The target was a MazG-like nucleotide pyrophosphohydrolase family protein from Alphaproteobacteria.

Target sequence: MREAAAEQVDQEILEEKAASLTRAGRRVETALKAIRAYDAGEQPDADRGELLDEAARAVWALLIQRELCGFRDEKRTIEQYDIPRDVMVRVGRI

Starting nanobody (VHH), numbered sequentially along the chain: QVQLVETGGGLVQPGGSLRLSCTASGFTFSNYHMTWYRQAPGKQRELVAVINSAGNETNYTDSVRGRFTISRDNTKNMVYLQMNSLKPEDTAVYYCNVWPQGSWGQGTQVTVSS

All structures and binding effects described here were predicted by computation, not measured in a laboratory.

## Mutant 1: N31W+H33W

In the binder's CDR1, N31 grazed target G92, R93 and I94, while H33 lay against target W60, G92 and I94 and hydrogen-bonded to the backbone of the last two. With tryptophan at both positions, the mutant ranked far lower than the start, which remained the running best. It could not be placed reliably on the target, perhaps because two bulky rings crowded this loop.

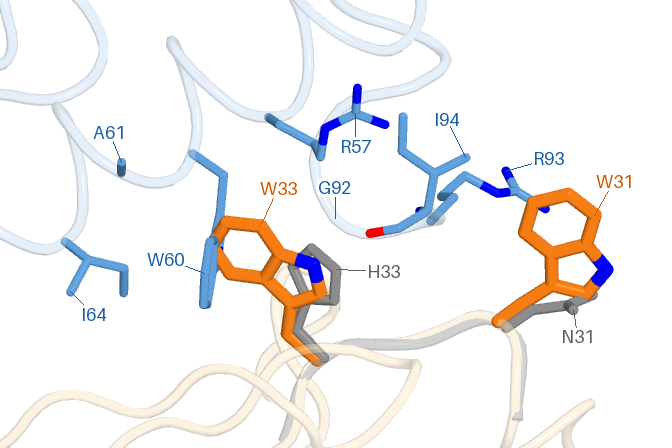
N31W+H33W on the earlier pose, with old side chains gray, new ones orange and target residues, including W60, G92 and I94, blue. Dashes in these pictures mark polar contacts in a single prediction; the description keeps to bonds found in a majority of the models.

## Mutant 2: Y32I+N52F

Binder Y32, in CDR1, rested on target R93 and hydrogen-bonded to it, whereas N52 in CDR2 had no consistent partner. Their replacement gave a much poorer predicted binder. No dependable arrangement emerged, so the contacts could not show which mutation was responsible.

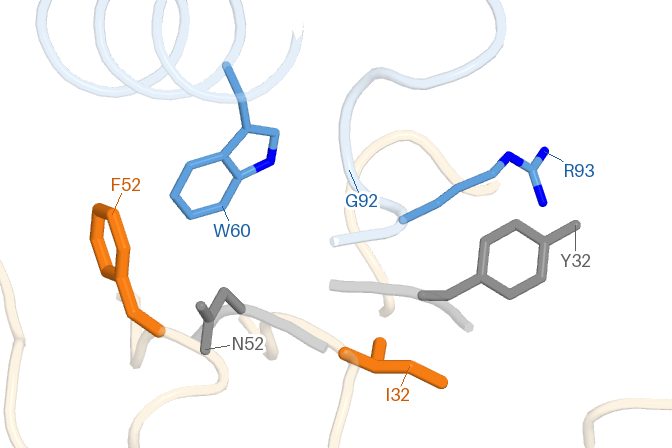
Y32I+N52F beside target W60, G92 and R93.

## Mutant 3: Y32N+P100R

This pair replaced Y32, the partner of target R93, and CDR3's P100, which only skimmed target E74. The modelled interaction got stronger, and the mutant became the running best. Binder N32 just brushed target G92 and R93, but R100 formed a salt bridge with target E74. A long, positive side chain reaching a carboxylate was the likelier source of the gain, although neither mutation was tested alone.

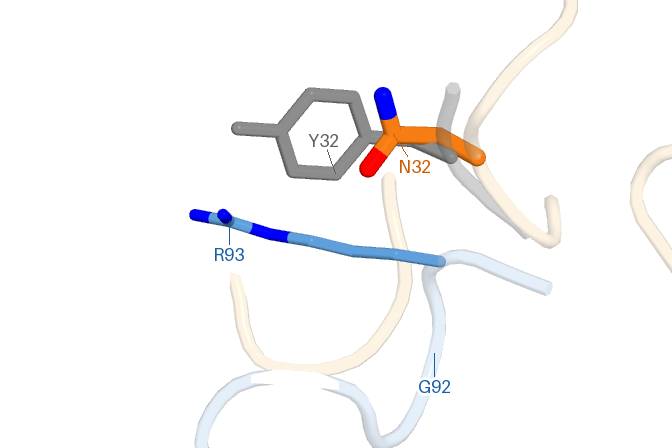
Y32N beside target G92 and R93.

## Mutant 4: N32Q+V50L

Binder N32 lightly touched target G92 and R93, and V50 in CDR2 sat against target W60 and I64. Lengthening each by one carbon made the modelled interaction much weaker. Both new residues kept the same partners, but binder N59 lost its hydrogen bond to target Q65. Leucine may have been too large for a snug hydrophobic site, displacing the neighbouring strand.

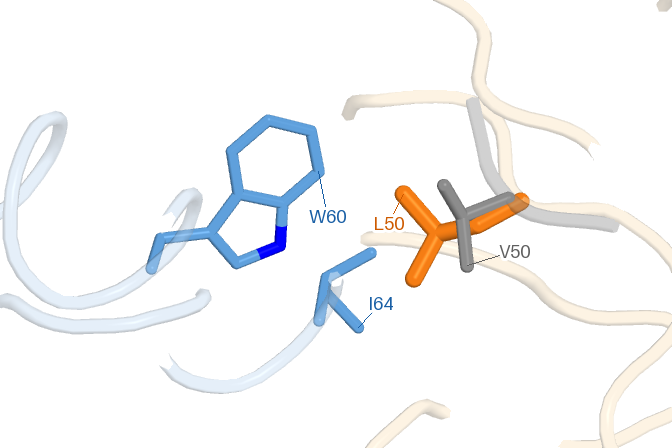
V50L with target W60 and I64.

## Mutant 5: N59L+W99A

In CDR2, N59 hydrogen-bonded to target Q65 and leaned on L68, while CDR3's W99 spread across target W60, L63, I64, V91 and G92. The mutant ranked far below the running best, and its placement was uncertain. Leucine cannot make an amide's hydrogen bonds and alanine covers little of what an indole does, so either loss could have mattered.

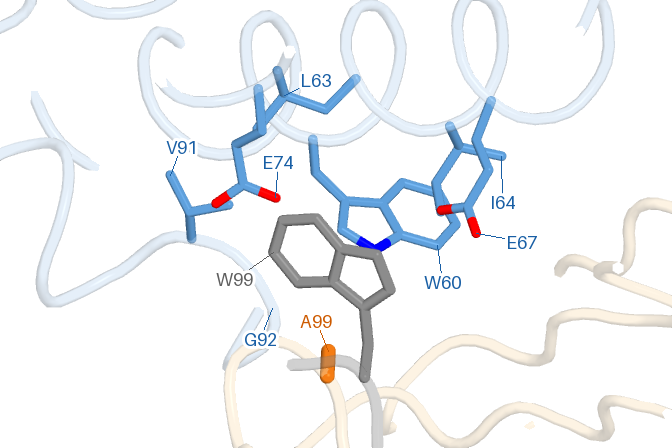
W99A among target W60, L63, I64, V91 and G92.

## Mutant 6: N56D+R100F

Binder N56, in CDR2, made no lasting contact, and R100 held the salt bridge to target E74. Predicted binding was far poorer after these mutations, with no trustworthy structure for the complex. Phenylalanine cannot pair with a carboxylate as arginine does, which was a plausible cause, though the added negative charge at 56 could have contributed.

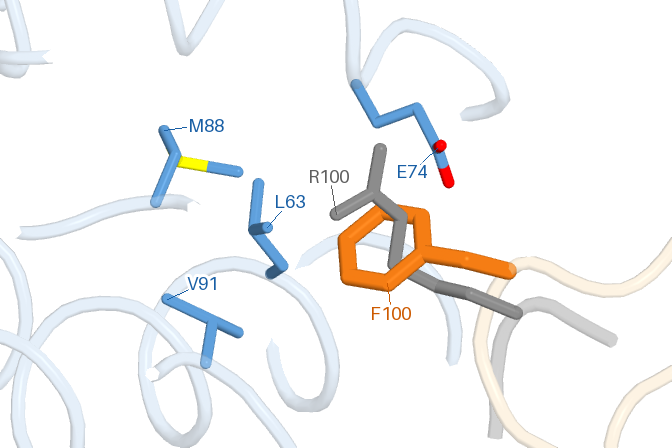
R100F near target L63, E74, M88 and V91.

## Mutant 7: N59F+R100Y

Aromatic rings replaced binder N59, which met target Q65 and L68, and R100, which met target E74. The modelled interaction became far weaker, and the nanobody found no convincing position. Giving up two polar pairings probably cost more than the extra ring surface could return.

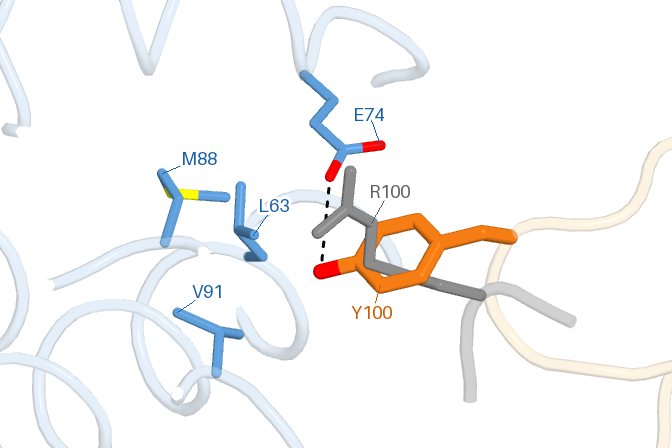
R100Y near target L63, E74, M88 and V91.

## Mutant 8: W99M+R100V

Both mutations fell in CDR3, where W99 covered the hydrophobic patch around target W60 and R100 paired with target E74. The result was a much poorer predicted binder, whose contacts could not be assigned with confidence. Methionine lacks a flat ring and valine a charge, suggesting that hydrophobicity alone was not enough for this loop.

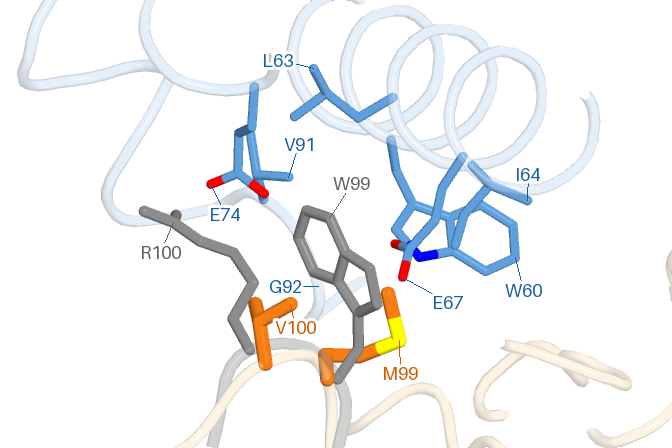
W99M+R100V on the earlier pose, with target W60, L63, I64 and E74.

## Mutant 9: N31S+H33N

Binder N31 lay at the fringe of target G92, R93 and I94, while H33 pressed on target W60 and G92 and hydrogen-bonded to the backbone of G92 and I94. The mutant ranked higher and became the running best.

S31 remained peripheral. N33 lost the bond to target I94 but kept the other contacts, including the main-chain bond to G92. Elsewhere, binder L47 gained contact with target I64 as W99 lost it, and binder Q44 no longer rested on target R72. Compact polar residues may have let CDR1 settle more comfortably, but the contacts gave no clear explanation.

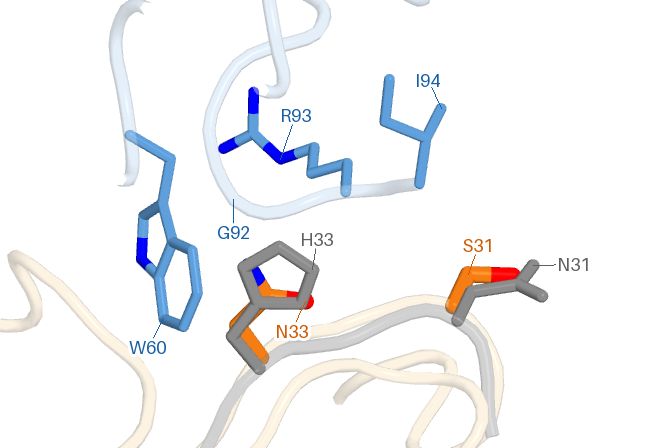
N31S+H33N beside target W60, G92, R93 and I94.

## Mutant 10: S31F+N33A+R100Y

Binder S31 skirted the target's terminal loop, N33 contacted target W60 and G92, and R100 bridged to target E74. Changing all three dropped the design far down the ranking and left its binding mode unresolved. Added bulk at 31, a trimmed side chain at 33 and the missing charge at 100 were all possible causes.

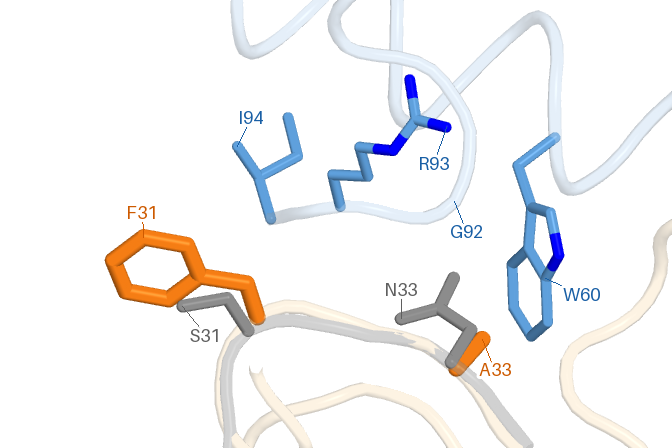
S31F+N33A on the earlier pose, with target W60, G92, R93 and I94.

## Mutant 11: I51L+N52H

The CDR2 neighbours I51 and N52 had only glancing contact with target W60. Mutating them weakened the modelled interaction greatly. The nanobody shifted, with H52 against target A61 and L51 lacking a regular partner. Binder F27, E57 and N59 picked up target I94, R23 and S20, respectively, but the hydrogen bonds from binder N33 to target G92 and from binder Y37 to target E67 disappeared. The new contacts apparently could not make up for the original ones.

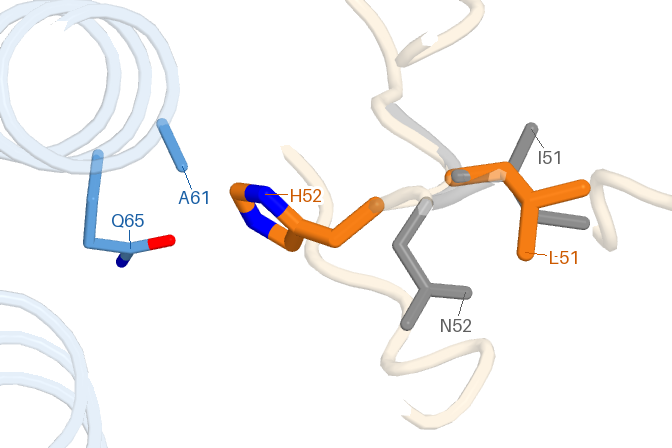
I51L+N52H near target A61 and Q65, with the earlier binder overlaid on the mutant's pose.

## Mutant 12: S31G+R100L

Here the mutations removed binder S31, at the edge of target G92, R93 and I94, and R100, the partner of target E74. This was a poorer predicted binder than the running best. G31 stayed marginal, and L100 scarcely reached target E74. Binder W99 regained target I64, while S53 lost a hydrogen bond to the backbone of target I94. Loss of the salt bridge was a likely reason, possibly compounded by a more flexible CDR1.

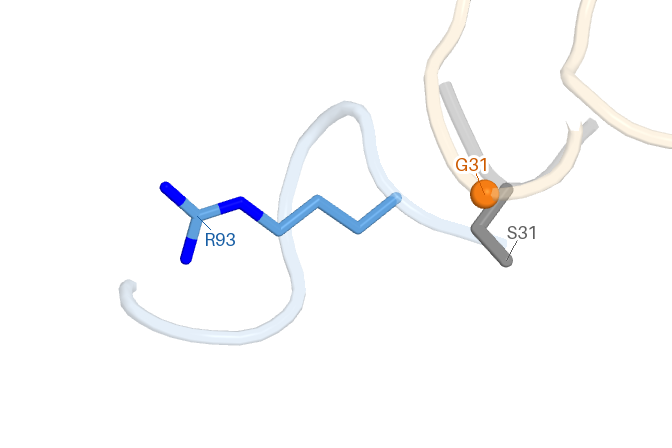
S31G beside target R93.

## Mutant 13: S53R+A54G+W99Y

In CDR2, S53 hydrogen-bonded to the backbone of target I94 and A54 had no persistent contact. In CDR3, W99 lay on target W60, L63, V91 and G92. The modelled interaction strengthened, and all three mutations were carried into the running best.

R53 bonded to the backbone of target R93 and lay along I94, while G54 remained free of steady contacts. Y99 covered target W60, I64 and G92. Arginine may have helped by offering both a polar tip and a nonpolar stem, with tyrosine preserving an aromatic face, but their contributions could not be separated.

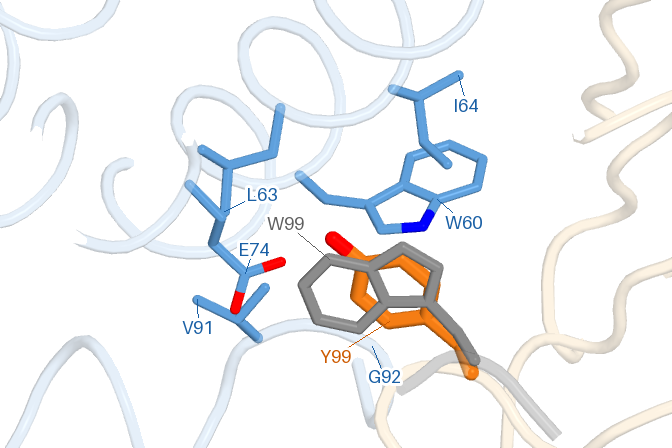
W99Y among target W60, L63, I64, V91 and G92.

## Mutant 14: N33E+Y99F

Binder N33 and Y99 both touched target W60 and G92, and Y99 also reached target I64. The mutant ranked far lower. E33 and F99 retained only target W60, and binder R53 lost its bond to the backbone of target R93. A carboxylate near backbone carbonyls, the missing tyrosine hydroxyl, or both may have released the target's terminal loop.

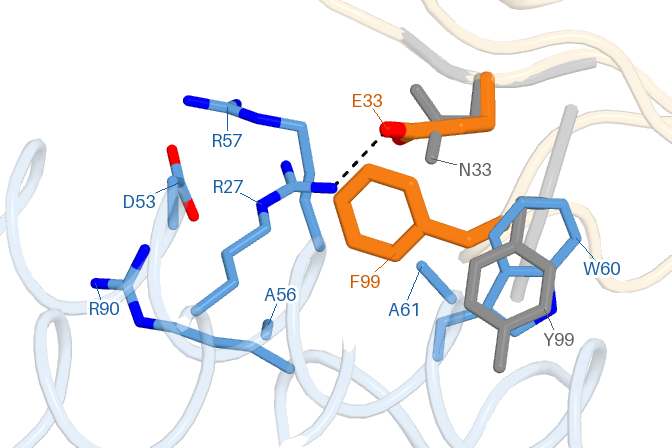
N33E+Y99F near target R57, W60 and R90, with the earlier binder overlaid on the mutant's pose.

## Mutant 15: S31P+N59T+Y99N

Binder S31 brushed target G92 and R93, N59 engaged target Q65 and L68, and Y99 covered target W60, I64 and G92. Predicted binding got weaker. P31 stayed peripheral, T59 merely grazed target L68, and N99 kept only target G92. Binder R100 gained contacts with target W60 and I64 and a salt bridge to E67, perhaps partly offsetting the lost ring and the lost bond to Q65.

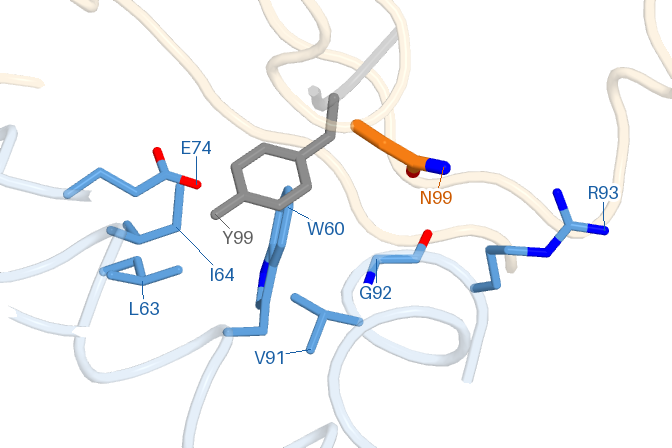
Y99N with target W60, I64, E74 and G92.

## Mutant 16: S31G+R53K+Y99S

Binder S31 lay near target G92 and R93, R53 held target R93 and I94, and Y99 spanned target W60, I64 and G92. The combination ranked below the running best. G31 changed little, K53 preserved the backbone bond, and R100 gained target V91, but S99 touched only target W60. Since lysine largely stood in for arginine, the small side chain at 99 seemed the likeliest cause.

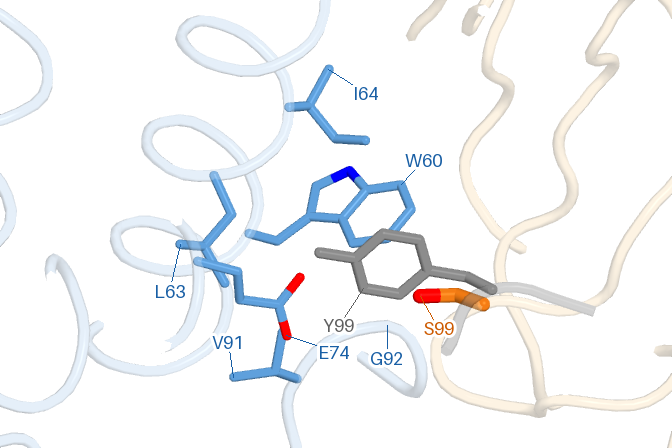
Y99S with target W60, I64, V91 and G92.

## Mutant 17: N32Y+N33M

Binder N32, in faint contact with target G92 and R93, reverted to tyrosine, and N33, seated on target W60 and G92, became methionine. The mutant was a far poorer predicted binder. Yet Y32 recovered its hydrogen bond and contact with target R93, and M33 kept its predecessor's contacts, including the main-chain bond. The contacts did not explain the decline.

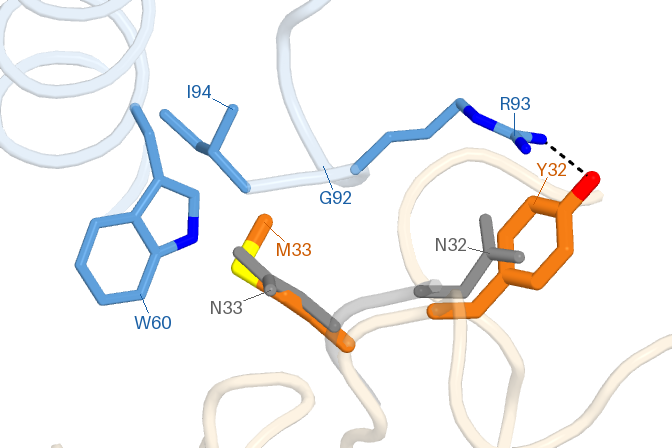
N32Y+N33M beside target W60, G92, R93 and I94.

## Mutant 18: N59D+Y99Q

Binder N59 had met target Q65 and L68, and Y99 had covered target W60, I64 and G92. With both replaced, the modelled interaction was much weaker. D59 kept both partners, whereas Q99 retained only target W60. This pointed to the loss of the ring, although the new charge at 59 might also have been costly.

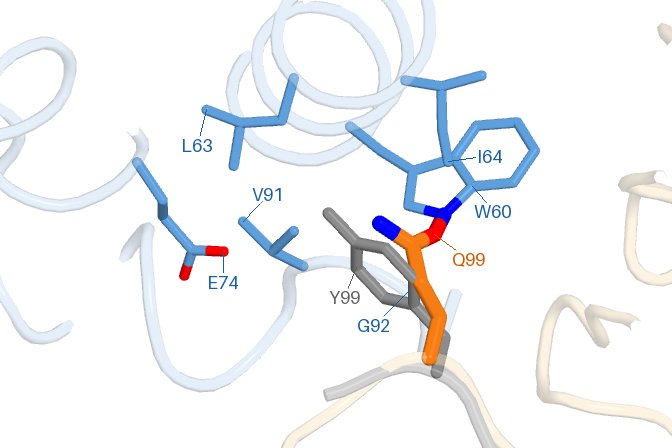
Y99Q with target W60, L63, I64 and G92.

## What this target wants from a binder

The overall best was mutant 13, which carried N31S+Y32N+H33N+S53R+A54G+W99Y+P100R. It ranked far higher than the start, and its interface was predicted with confidence.

Final sequence: QVQLVETGGGLVQPGGSLRLSCTASGFTFSSNNMTWYRQAPGKQRELVAVINRGGNETNYTDSVRGRFTISRDNTKNMVYLQMNSLKPEDTAVYYCNVYRQGSWGQGTQVTVSS

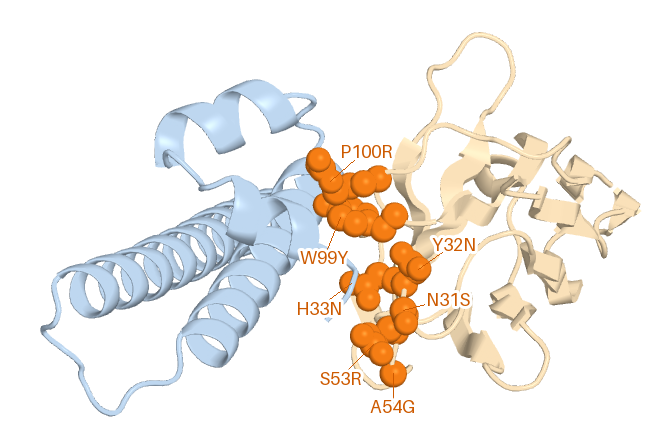
The final complex, with the target pale blue, the binder pale orange and side chains that differ from the start as orange spheres.

The predictions favored tyrosine at binder position 99, with tryptophan also workable, and a compact valine at 50, both against target W60 and I64. Around that hydrophobic centre they favored polar partners: arginine at 100 for target E74, asparagine at 59 for target Q65, and asparagine at 33 with arginine at 53 for the backbone of the target's terminal loop. Small polar residues suited 31 and 32.

The binder's framework also carried contacts, though it was never mutated. Y37 bonded to target E67, Q44 and R45 bonded to target R72, L47 lay against target I64, E67 and L68, and D62 paired with target K17.

The predictions disfavored designs with large rings at 31, tryptophan, methionine, alanine or glutamate at 33, a nonaromatic residue at 99, or an uncharged replacement for R100. Even conservative changes at 50, 51 and 99 appeared in much lower-ranked mutants. Because mutations always came in groups, each single-position preference remained an inference.